# Variants of a nanobody designed against PH0883

The starting design is a 118-residue nanobody (VHH) modelled against a largely helical patch, with neighbouring loops, on PH0883, an iron-sulfur cluster assembly SufBD family protein from Pyrococcus horikoshii.

Target sequence: MLLNGEDGSMTIKINHVKEYEALVEIYKKEGLDTSLFGNRIAAIIISGDKIIGLNSVPGVKIRGEEVENGVKADIEIADNVKLPFPIHLCTGYLRSEGYQKVIFNIKIGKNSIVKFTSHCIFPYAKDFSHEALTSIKVGENSWVSYEDEHIHGEGVRMISKTEIELNKNARYTGKFSLTKHRAKELKLEMIANLGERSVLELESKVKAVKDDSVEVREVAYLKGAYSRANLKSTVIAFDEARANVVNEAYGFGDYAKGHVECHEIVKGNADVQTVPLLRVKNDKAELTHEASIGRINEAQLMQLMAKGLTDEEATELIIRGLLGEY

Starting nanobody: EVQLVESGGGLVQPGGSLTLSCAASGFTFSKYFLGWYRQAPGKKRELVAGIDAGGTTVYMDSVEGRFTISRDNAKNSVYLQMNSLRAEDTAVYYCAAKIWYKPNWDYWGQGTLVTVSS

Folding the sequences together gives this model.
């Protein structure tokens, strides 16, 4: 067990070991990396409104505060820190109903290289609301990778807002994925401010099924000279699902360069709308946009099924063809 | 309450013909994609033929040209005309219905046995 409560965690009459073990078991079942629970991993492990695991490592200070219906955490990476292992952010909710709010304030110092692996684990949720507020400030010359993969039950309503500030020469690569589990209701907003020569890469991939409602907004303010941003959104929508994706780029800095890429795949009666908003505010800035929209054809699907594929296998094959992925 | 009832199975000689019928009740038949599946002992269930709400058909390769699927929305029925039957066509044949874009088949019949043997 890697757990020590930094703020003298209340030893509640609640059995935290059971919740911790349940989260580890869910990672195993879902094929997620269980080494993230190792003793060399800086981590905060949250279940409901409780911090059930907390570990700091040299160069990484994690402080958590249990609050009403959730947790606030401050994560500070010192200057000149180059971590060989990811920092693990685990946000669990193992009940079927309720509400959870999580606030992460992340500050990375100068000349540091770090990776965050984040998982939201809500496998039994039937009527659950989750609110996440994340602030990430990246110091000069630092390189941050942030990967976020979610496991949801059938009834999650999620609002996630992330603000990213990149100082001179900072680099941030972010990935969000919710494709193997139900989106239901998802509002995802990411806003980034890019300093001189900073680089932002954001990729989001969401699958919406049944009556799911998905809203994604990704915004890059290319304020510094030679700043660069690449925003990629992929939305796969089935059944009667609805998705709205807005990708915005604002070119303020000299020689700022932004690219927005949106891919939509539709099956059935789903409705997907993607809107690029590109504003060049400097005649030396360059902003570009690429979009693709693919619709799965009934006849094509059924012909593949007649060749022995399941509906799921045939659908996946068509999706890969439409995205050019092999 | 929902029923798919197959009929028309039996023993037939190689090269012979047989017509399978499936009568449906308890759902809005005209909105569904209808399919005939078959399963031989020790083998996976496979889609033999399908017909969409508009009458467009698909067939597995080994039966194309020999089998014909059709539907009669007024009688809530789907048919499989099987000609030039071969020993490898021996299987239990199932009628099934689905909304084309949903992954699951909503309804299945109990099956009717077709045996092709001299």
């Amino acid at each position: 067990m890697l757990l020590n409560g930094e703020d003298g965690s209340m030893t509640i009459k609640i059995n935290h070991v059971k919740e911790y073990e349940a989260l580890v078991e869910i990672y195993k079942k879902e094929g997620l990396d269980t080494s993230l629970f190792g003793n060399r991993i800086a981590a905060i492990i949250i279940s409901g409104d409780k911090i059930i695991g907390l570990n700091s490592v040299p160069g990484v200070k994690i402080r958590g505060e249990e609050v009403e219906n959730g947790v606030k955490a401050d994560i500070e990476i010192a200057d000149n820190v180059k971590l060989p292992f990811p920092i693990h952010l685990c946000t669990g909710y193992l009940r079927s109903e309720g509400y959870q709010k999580v606030i992460f304030n992340i500050k990375i110092g100068k000349n540091s290289i770090v990776k965050f692996t984040s998982h939201c684990i809500f496998p039994y949720a039937k009527d659950f609301s989750h609110e996440a507020l994340t602030s990430i400030k990246v110091g000069e010359n630092s390189w941050v990778s942030y990967e976020d993969e979610h496991i949801h039950g059938e009834g999650v309503r999620m609002i996630s807002k992330t603000e990213i500030e990149l100082n001179k020469n900072a680099r941030y690569t972010g990935k969000f994925s919710l494709t193997k589990h139900r989106a239901k209701e998802l509002k995802l907003e990411m806003i980034a401010n890019l300093g001189e020569r900073s680089v932002l890469e954001l990729e989001s991939k969401v699958k919406a099924v049944k009556d799911d409602s998905v809203e994604v907004r990704e915004v890059a303010y290319l304020k510094g000279a030679y700043s660069r941003a690449n925003l990629k959104s992929t939305v796969i929508a089935f059944d009667e699902a609805r998705a709205n994706v807005v990708n915005e780029a604002y070119g303020f800095g000299d020689y700022a360069k932004g690219h927005v890429e949106c891919h939509e795949i539709v099956k059935g009666n789903a409705d997907v709308q993607t809107v690029p908003l590109l504003r060049v505010k400097n005649d030396k800035a360059e902003l570009t946009h690429e979009a693709s929209i693919g619709r799965i054809n009934e006849a094509q699907l059924m012909q593949l099924m007649a060749k022995g594929l399941t509906d799921e296998e045939a659908t996946e094959l068509i999706i890969r063809g439409l995205l050019g992925e092999y | 309450e929902v029923q798919l009832v197959e009929s028309g199975g039996g023993l037939v000689q190689p090269g012979g013909s047989l017509t399978l019928s499936c009568a449906a009740s308890g759902f809005t038949f005209s909105k569904y994609f209808l399919g005939w599946y078959r399963q031989a002992p020790g083998k996976k269930r496979e889609l033999v033929a399908g017909i969409d709400a508009g009458g467009t058909t698909v067939y597995m390769d080994s039966v194309e040209g020999r089998f014909t699927i059709s539907r009669d929305n007024a009688k809530n029925s789907v048919y499989l005309q099987m000609n030039s039957l071969r020993a490898e066509d021996t299987a239990v044949y199932y009628c099934a219905a689905k909304i084309w874009y949903k992954p699951n088949w909503d309804y299945w019949g109990q099956g009717t046995l077709v045996t092709v043997s001299s």

Numbering runs sequentially along each chain and follows no antibody scheme. All structures and changes in binding are computed predictions, not laboratory measurements.

In the nanobody's CDR3, Trp100 rests against target Lys267, Glu298 and Leu301, Tyr101 lies among the target's loops, and Trp105 meets target Met305. Binder Phe33, Leu47 and Val58 together cover target Met302, Gln303, Met305 and Ala306. Binder Lys98 and Asp61 form salt bridges with target Asp311 and Lys307, respectively, while binder Asp52 sits near the like charge of target Glu298. Each variant is made from the best design so far, called the parent.

## Y101I and P103K

Relative to the parent, Y101I with P103K makes the predicted interaction with the target far weaker. In the parent's CDR3, Tyr101 hydrogen-bonds to target Glu240 and Asn269 and makes a backbone hydrogen bond with target Lys267, while Pro103 grazes target Asp311 and Glu312. The variant cannot be placed reliably. Isoleucine lacks tyrosine's ring and hydroxyl, and lysine lacks proline's backbone restraint, so either mutation could be responsible.

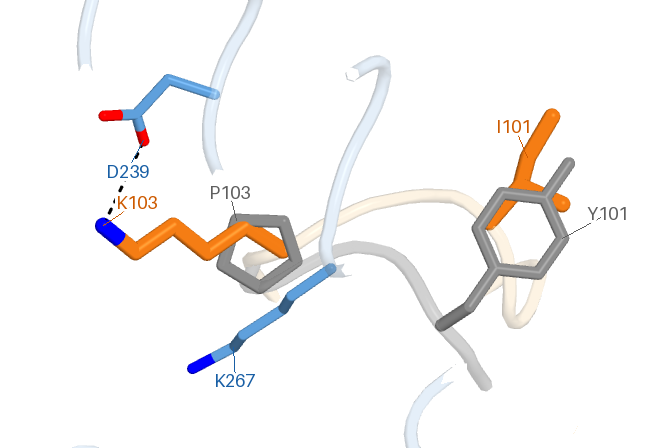
Y101I and P103K near target Asp239 and Lys267, with the parent overlaid on the new pose (old side chains gray, new ones orange, target residues blue). Each close-up shows one of several predicted models, with close polar atoms joined by dashes; only those that persist from model to model count as bonds in the text.

## W105L

The W105L mutant is expected to bind the target far less avidly than the parent. Binder Trp105 lies against target Met305, whereas the leucine variant has no dependable binding mode. Hydrophobicity alone seems insufficient: the broad indole may be needed to cover the methionine or to support CDR3.

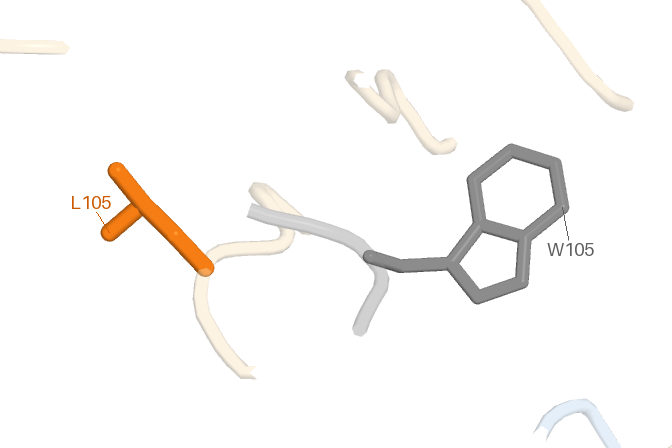
W105L, with the parent overlaid on the new pose and no target residue near enough to draw.

## A53R and K102R

A53R with K102R: a slightly better binder, by prediction. In CDR2, Ala53 has no consistent target contact, but Arg53 reaches target Glu298 in a salt bridge. In CDR3, Lys102 only brushes target Asp239, Glu240 and Asp311, whereas Arg102 forms a salt bridge with that glutamate. Both arginines plausibly suit these acidic surroundings, although their contributions cannot be separated. This variant becomes the parent.

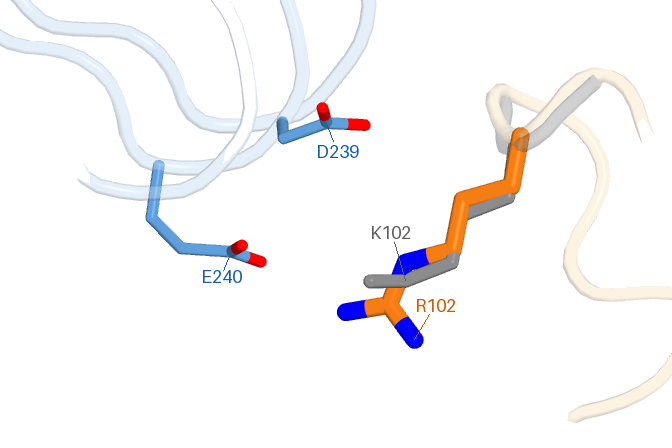
K102R beside target Asp239 and Glu240.

## R53A and W105G

The variant carrying R53A and W105G is predicted to lose much of its affinity for the target. It gives up both the arginine that pairs with target Glu298 and the indole that covers target Met305, and its placement is uncertain. Because the starting design docks with Ala53, and W105L alone fares poorly, the missing tryptophan is the likelier cause, though this pair does not isolate it.

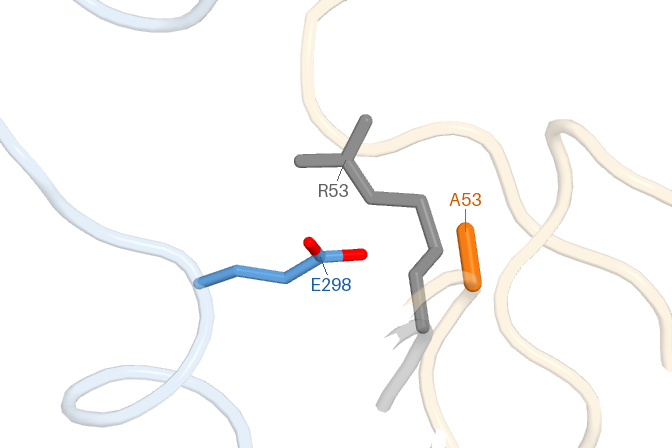
R53A beside target Glu298.

## Y59M

Judged against the parent, the Y59M variant's modelled hold on the target is neither firmer nor looser. Tyrosine and methionine at this CDR2 position both just skim target Ala306, suggesting a peripheral role. Elsewhere, binder Phe33 gains contact with target Glu298, and binder Pro103 loses contact with target Asp311. The parent keeps Tyr59.

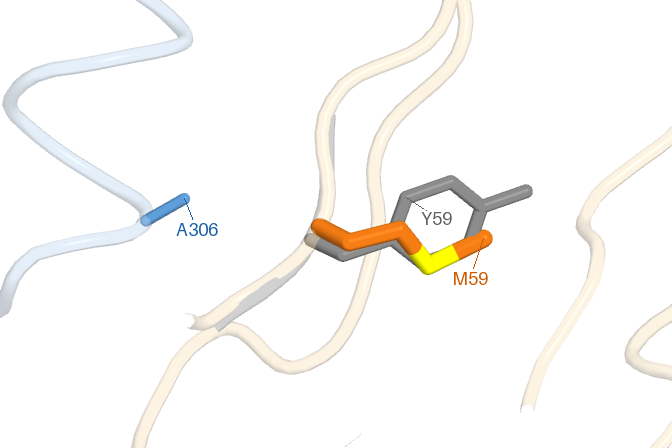
Y59M beside target Ala306.

## F33N

In simulations of the complex, the F33N variant binds far less favorably than the parent. Phe33 in CDR1 sits against target Met302, and with asparagine no convincing complex emerges. A polar amide may be a poor partner for the nonpolar methionine side chain.

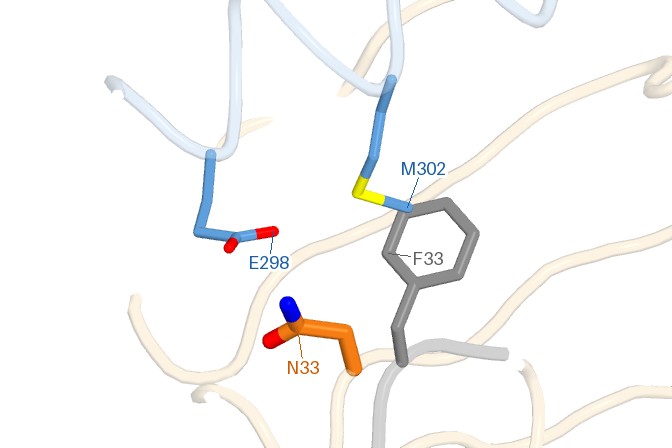
F33N with target Glu298 and Met302.

## K98R

Relative to the parent, K98R makes the computed interaction with the target much weaker. Lys98 in CDR3 forms a salt bridge with target Asp311. Arginine preserves the charge, yet the variant finds no well-defined position on the target. Its larger, flat guanidinium group may not fit where the lysine amine does, but the contacts do not establish a cause.

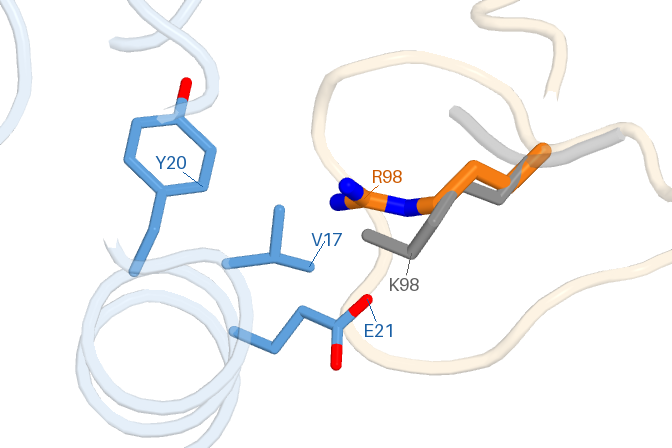
K98R with target Val17, Tyr20 and Glu21, with the parent overlaid on the new pose.

## F33T

The F33T mutant should, by prediction, bind the target more avidly than the parent. Binder Thr33 keeps the contact with target Met302 and adds a hydrogen bond to target Glu298, and binder Trp105 now also reaches that methionine. Given the asparagine result, smaller size or polarity alone is an unlikely explanation. Threonine probably suits the site by offering a methyl group to the methionine and a hydroxyl to the carboxylate. F33T is carried forward.

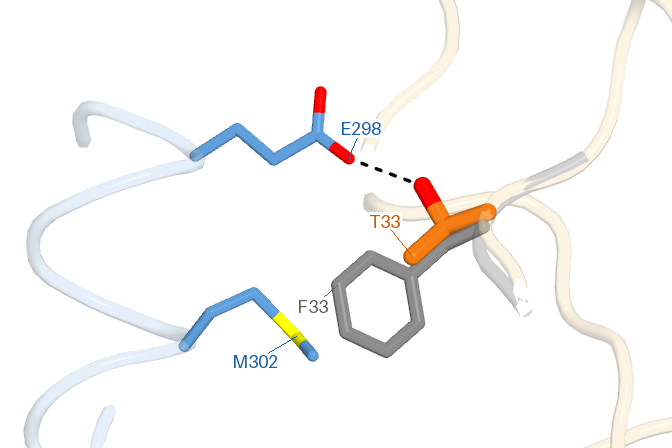
F33T with target Glu298 and Met302.

## P103A

P103A: a far worse binder in the calculations. In the current parent, Pro103 nestles against target Asp311 and Glu312, while the alanine variant cannot be docked with confidence. The proline ring may both supply contact surface and hold CDR3 in a suitable shape.

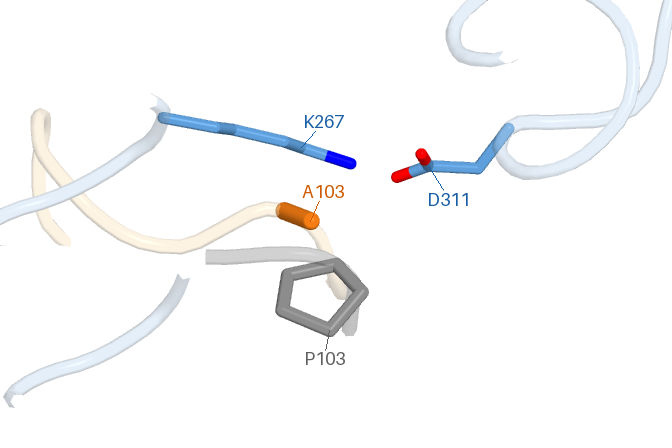
P103A with target Lys267 and Asp311, with the parent overlaid on the new pose.

## D52S

The D52S variant is expected to keep roughly the affinity of the parent. Serine at this CDR2 position still touches target Glu298 and removes the negative charge beside it. However, binder Tyr101 loses its hydrogen bond to target Asn269, and binder Trp105 loses contact with target Met302. These losses may offset any relief from repulsion, and the parent retains Asp52.

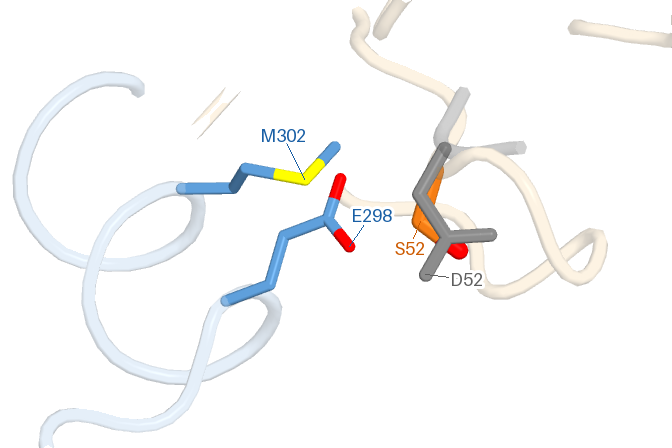
D52S with target Glu298 and Met302.

## P103H

Judged against the parent, the P103H variant's predicted hold on the target is far looser. Where proline rests on target Asp311 and Glu312, histidine hydrogen-bonds to the aspartate and touches target Glu312 and Thr315. Elsewhere, binder Asp61 loses its salt bridge to target Lys307, binder Trp100 its contact with target Ile296, and binder Tyr101 its hydrogen bond to target Asn269. Together with P103A, this suggests that proline maintains a geometry on which the wider interface depends.

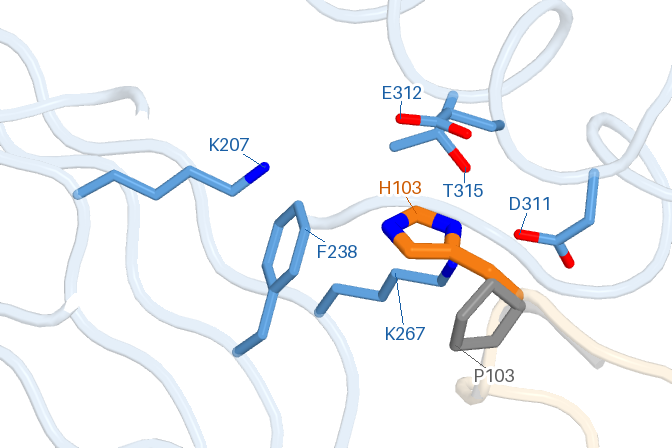
P103H among target residues including Asp311, Glu312 and Thr315.

## R53Y

In simulations with the target, the R53Y variant binds much less favorably than the parent. Binder Arg53 has no persistent target contact in this parent, despite its earlier salt bridge, yet tyrosine leaves the complex poorly defined. The contacts do not explain this result.

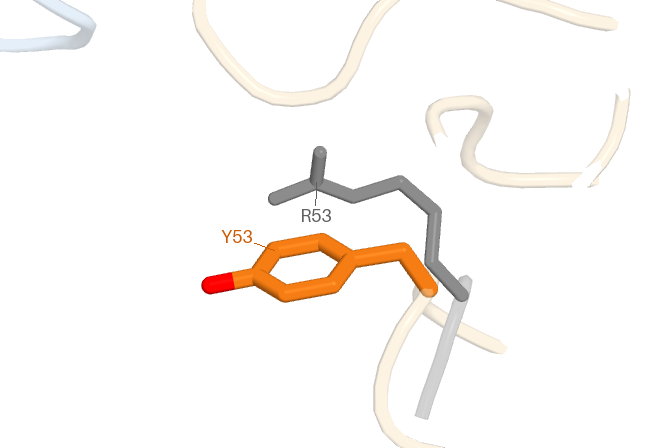
R53Y, with no target residue near enough to draw.

## D52T

Relative to the parent, D52T makes the modelled interaction with the target stronger. Binder Thr52 stays against target Glu298 without aspartate's like charge and also reaches target Ala299. Nearby, binder Arg53 gains packing and a backbone hydrogen bond with target Glu298, and binder Thr56 meets target Ala299. Since serine removes the charge without a net benefit, threonine's extra methyl group probably helps seat CDR2 against the helix. This variant becomes the parent.

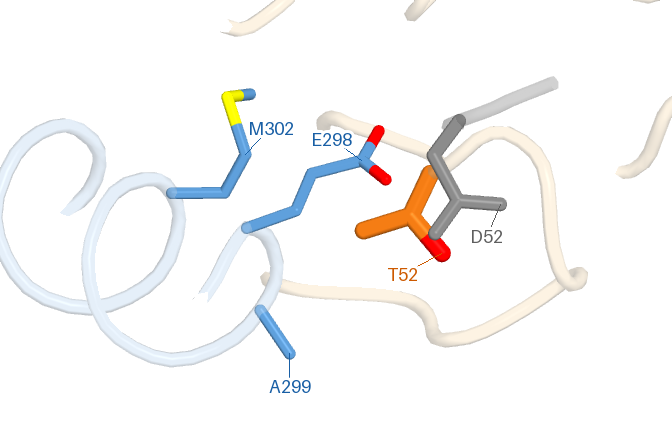
D52T with target Glu298, Ala299 and Met302.

## T52H and W100K

The mutant combining T52H and W100K is predicted to bind the target far less avidly than the parent. The parent's Thr52 touches target Glu298 and Ala299, and its Trp100 spans target Lys267, Gly268, Ile296, Glu298 and Leu301. No trustworthy arrangement emerges for the variant. Histidine may crowd the helix, and lysine may fail to replace the indole's broad surface, but neither mutation is tested alone.

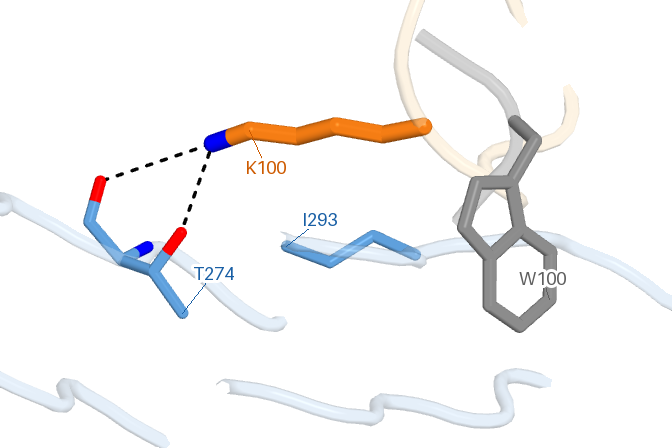
W100K with target Thr274 and Ile293, with the parent overlaid on the new pose.

## The design carrying F33T, D52T, A53R and K102R

The best design of the series carries these four mutations. Its predicted binding is far better than that of the starting design, and its interface is modelled with moderate confidence.

Final nanobody: EVQLVESGGGLVQPGGSLTLSCAASGFTFSKYTLGWYRQAPGKKRELVAGITRGGTTVYMDSVEGRFTISRDNAKNSVYLQMNSLRAEDTAVYYCAAKIWYRPNWDYWGQGTLVTVSS

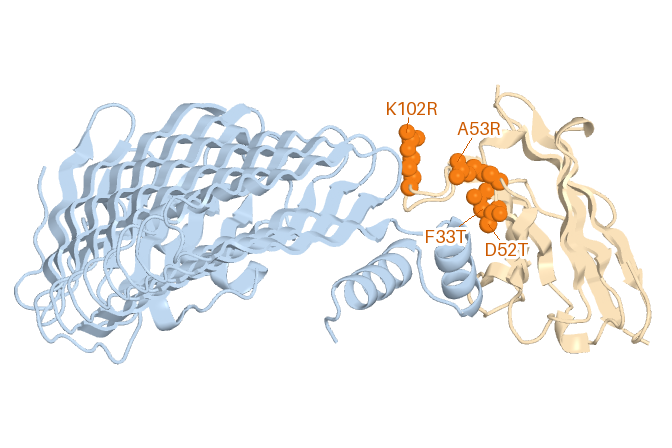
The whole final complex, with the target pale blue, the binder pale orange and side chains that differ from the start as orange spheres.

## What the predictions favor against PH0883

The predictions favor a CDR3 with large aromatics: Trp100 between the target's loops and helix, Tyr101 hydrogen-bonded to target Glu240 and Asn269, and Trp105 over target Met302 and Met305. The evidence is most direct for binder Trp105, since the other two are changed only in double mutants. The same loop prefers lysine at 98, paired with target Asp311, and proline at 103.

Around target Glu298, Ala299 and Met302, threonines at binder positions 33 and 52 fare best, probably because they are compact, uncharged and partly nonpolar. Arginines at binder positions 53 and 102 together give a slight predicted benefit, although only Arg53 shows a salt bridge in the final model. Binder Leu47, Thr56, Val58 and Asp61 complete the interface but are not varied.

The predictions disfavor shrinking binder Trp105, replacing Pro103, or introducing asparagine at 33, tyrosine at 53 or arginine at 98. Preserving charge or hydrophobicity is not always enough against this surface, and a new local hydrogen bond can come at the cost of contacts elsewhere.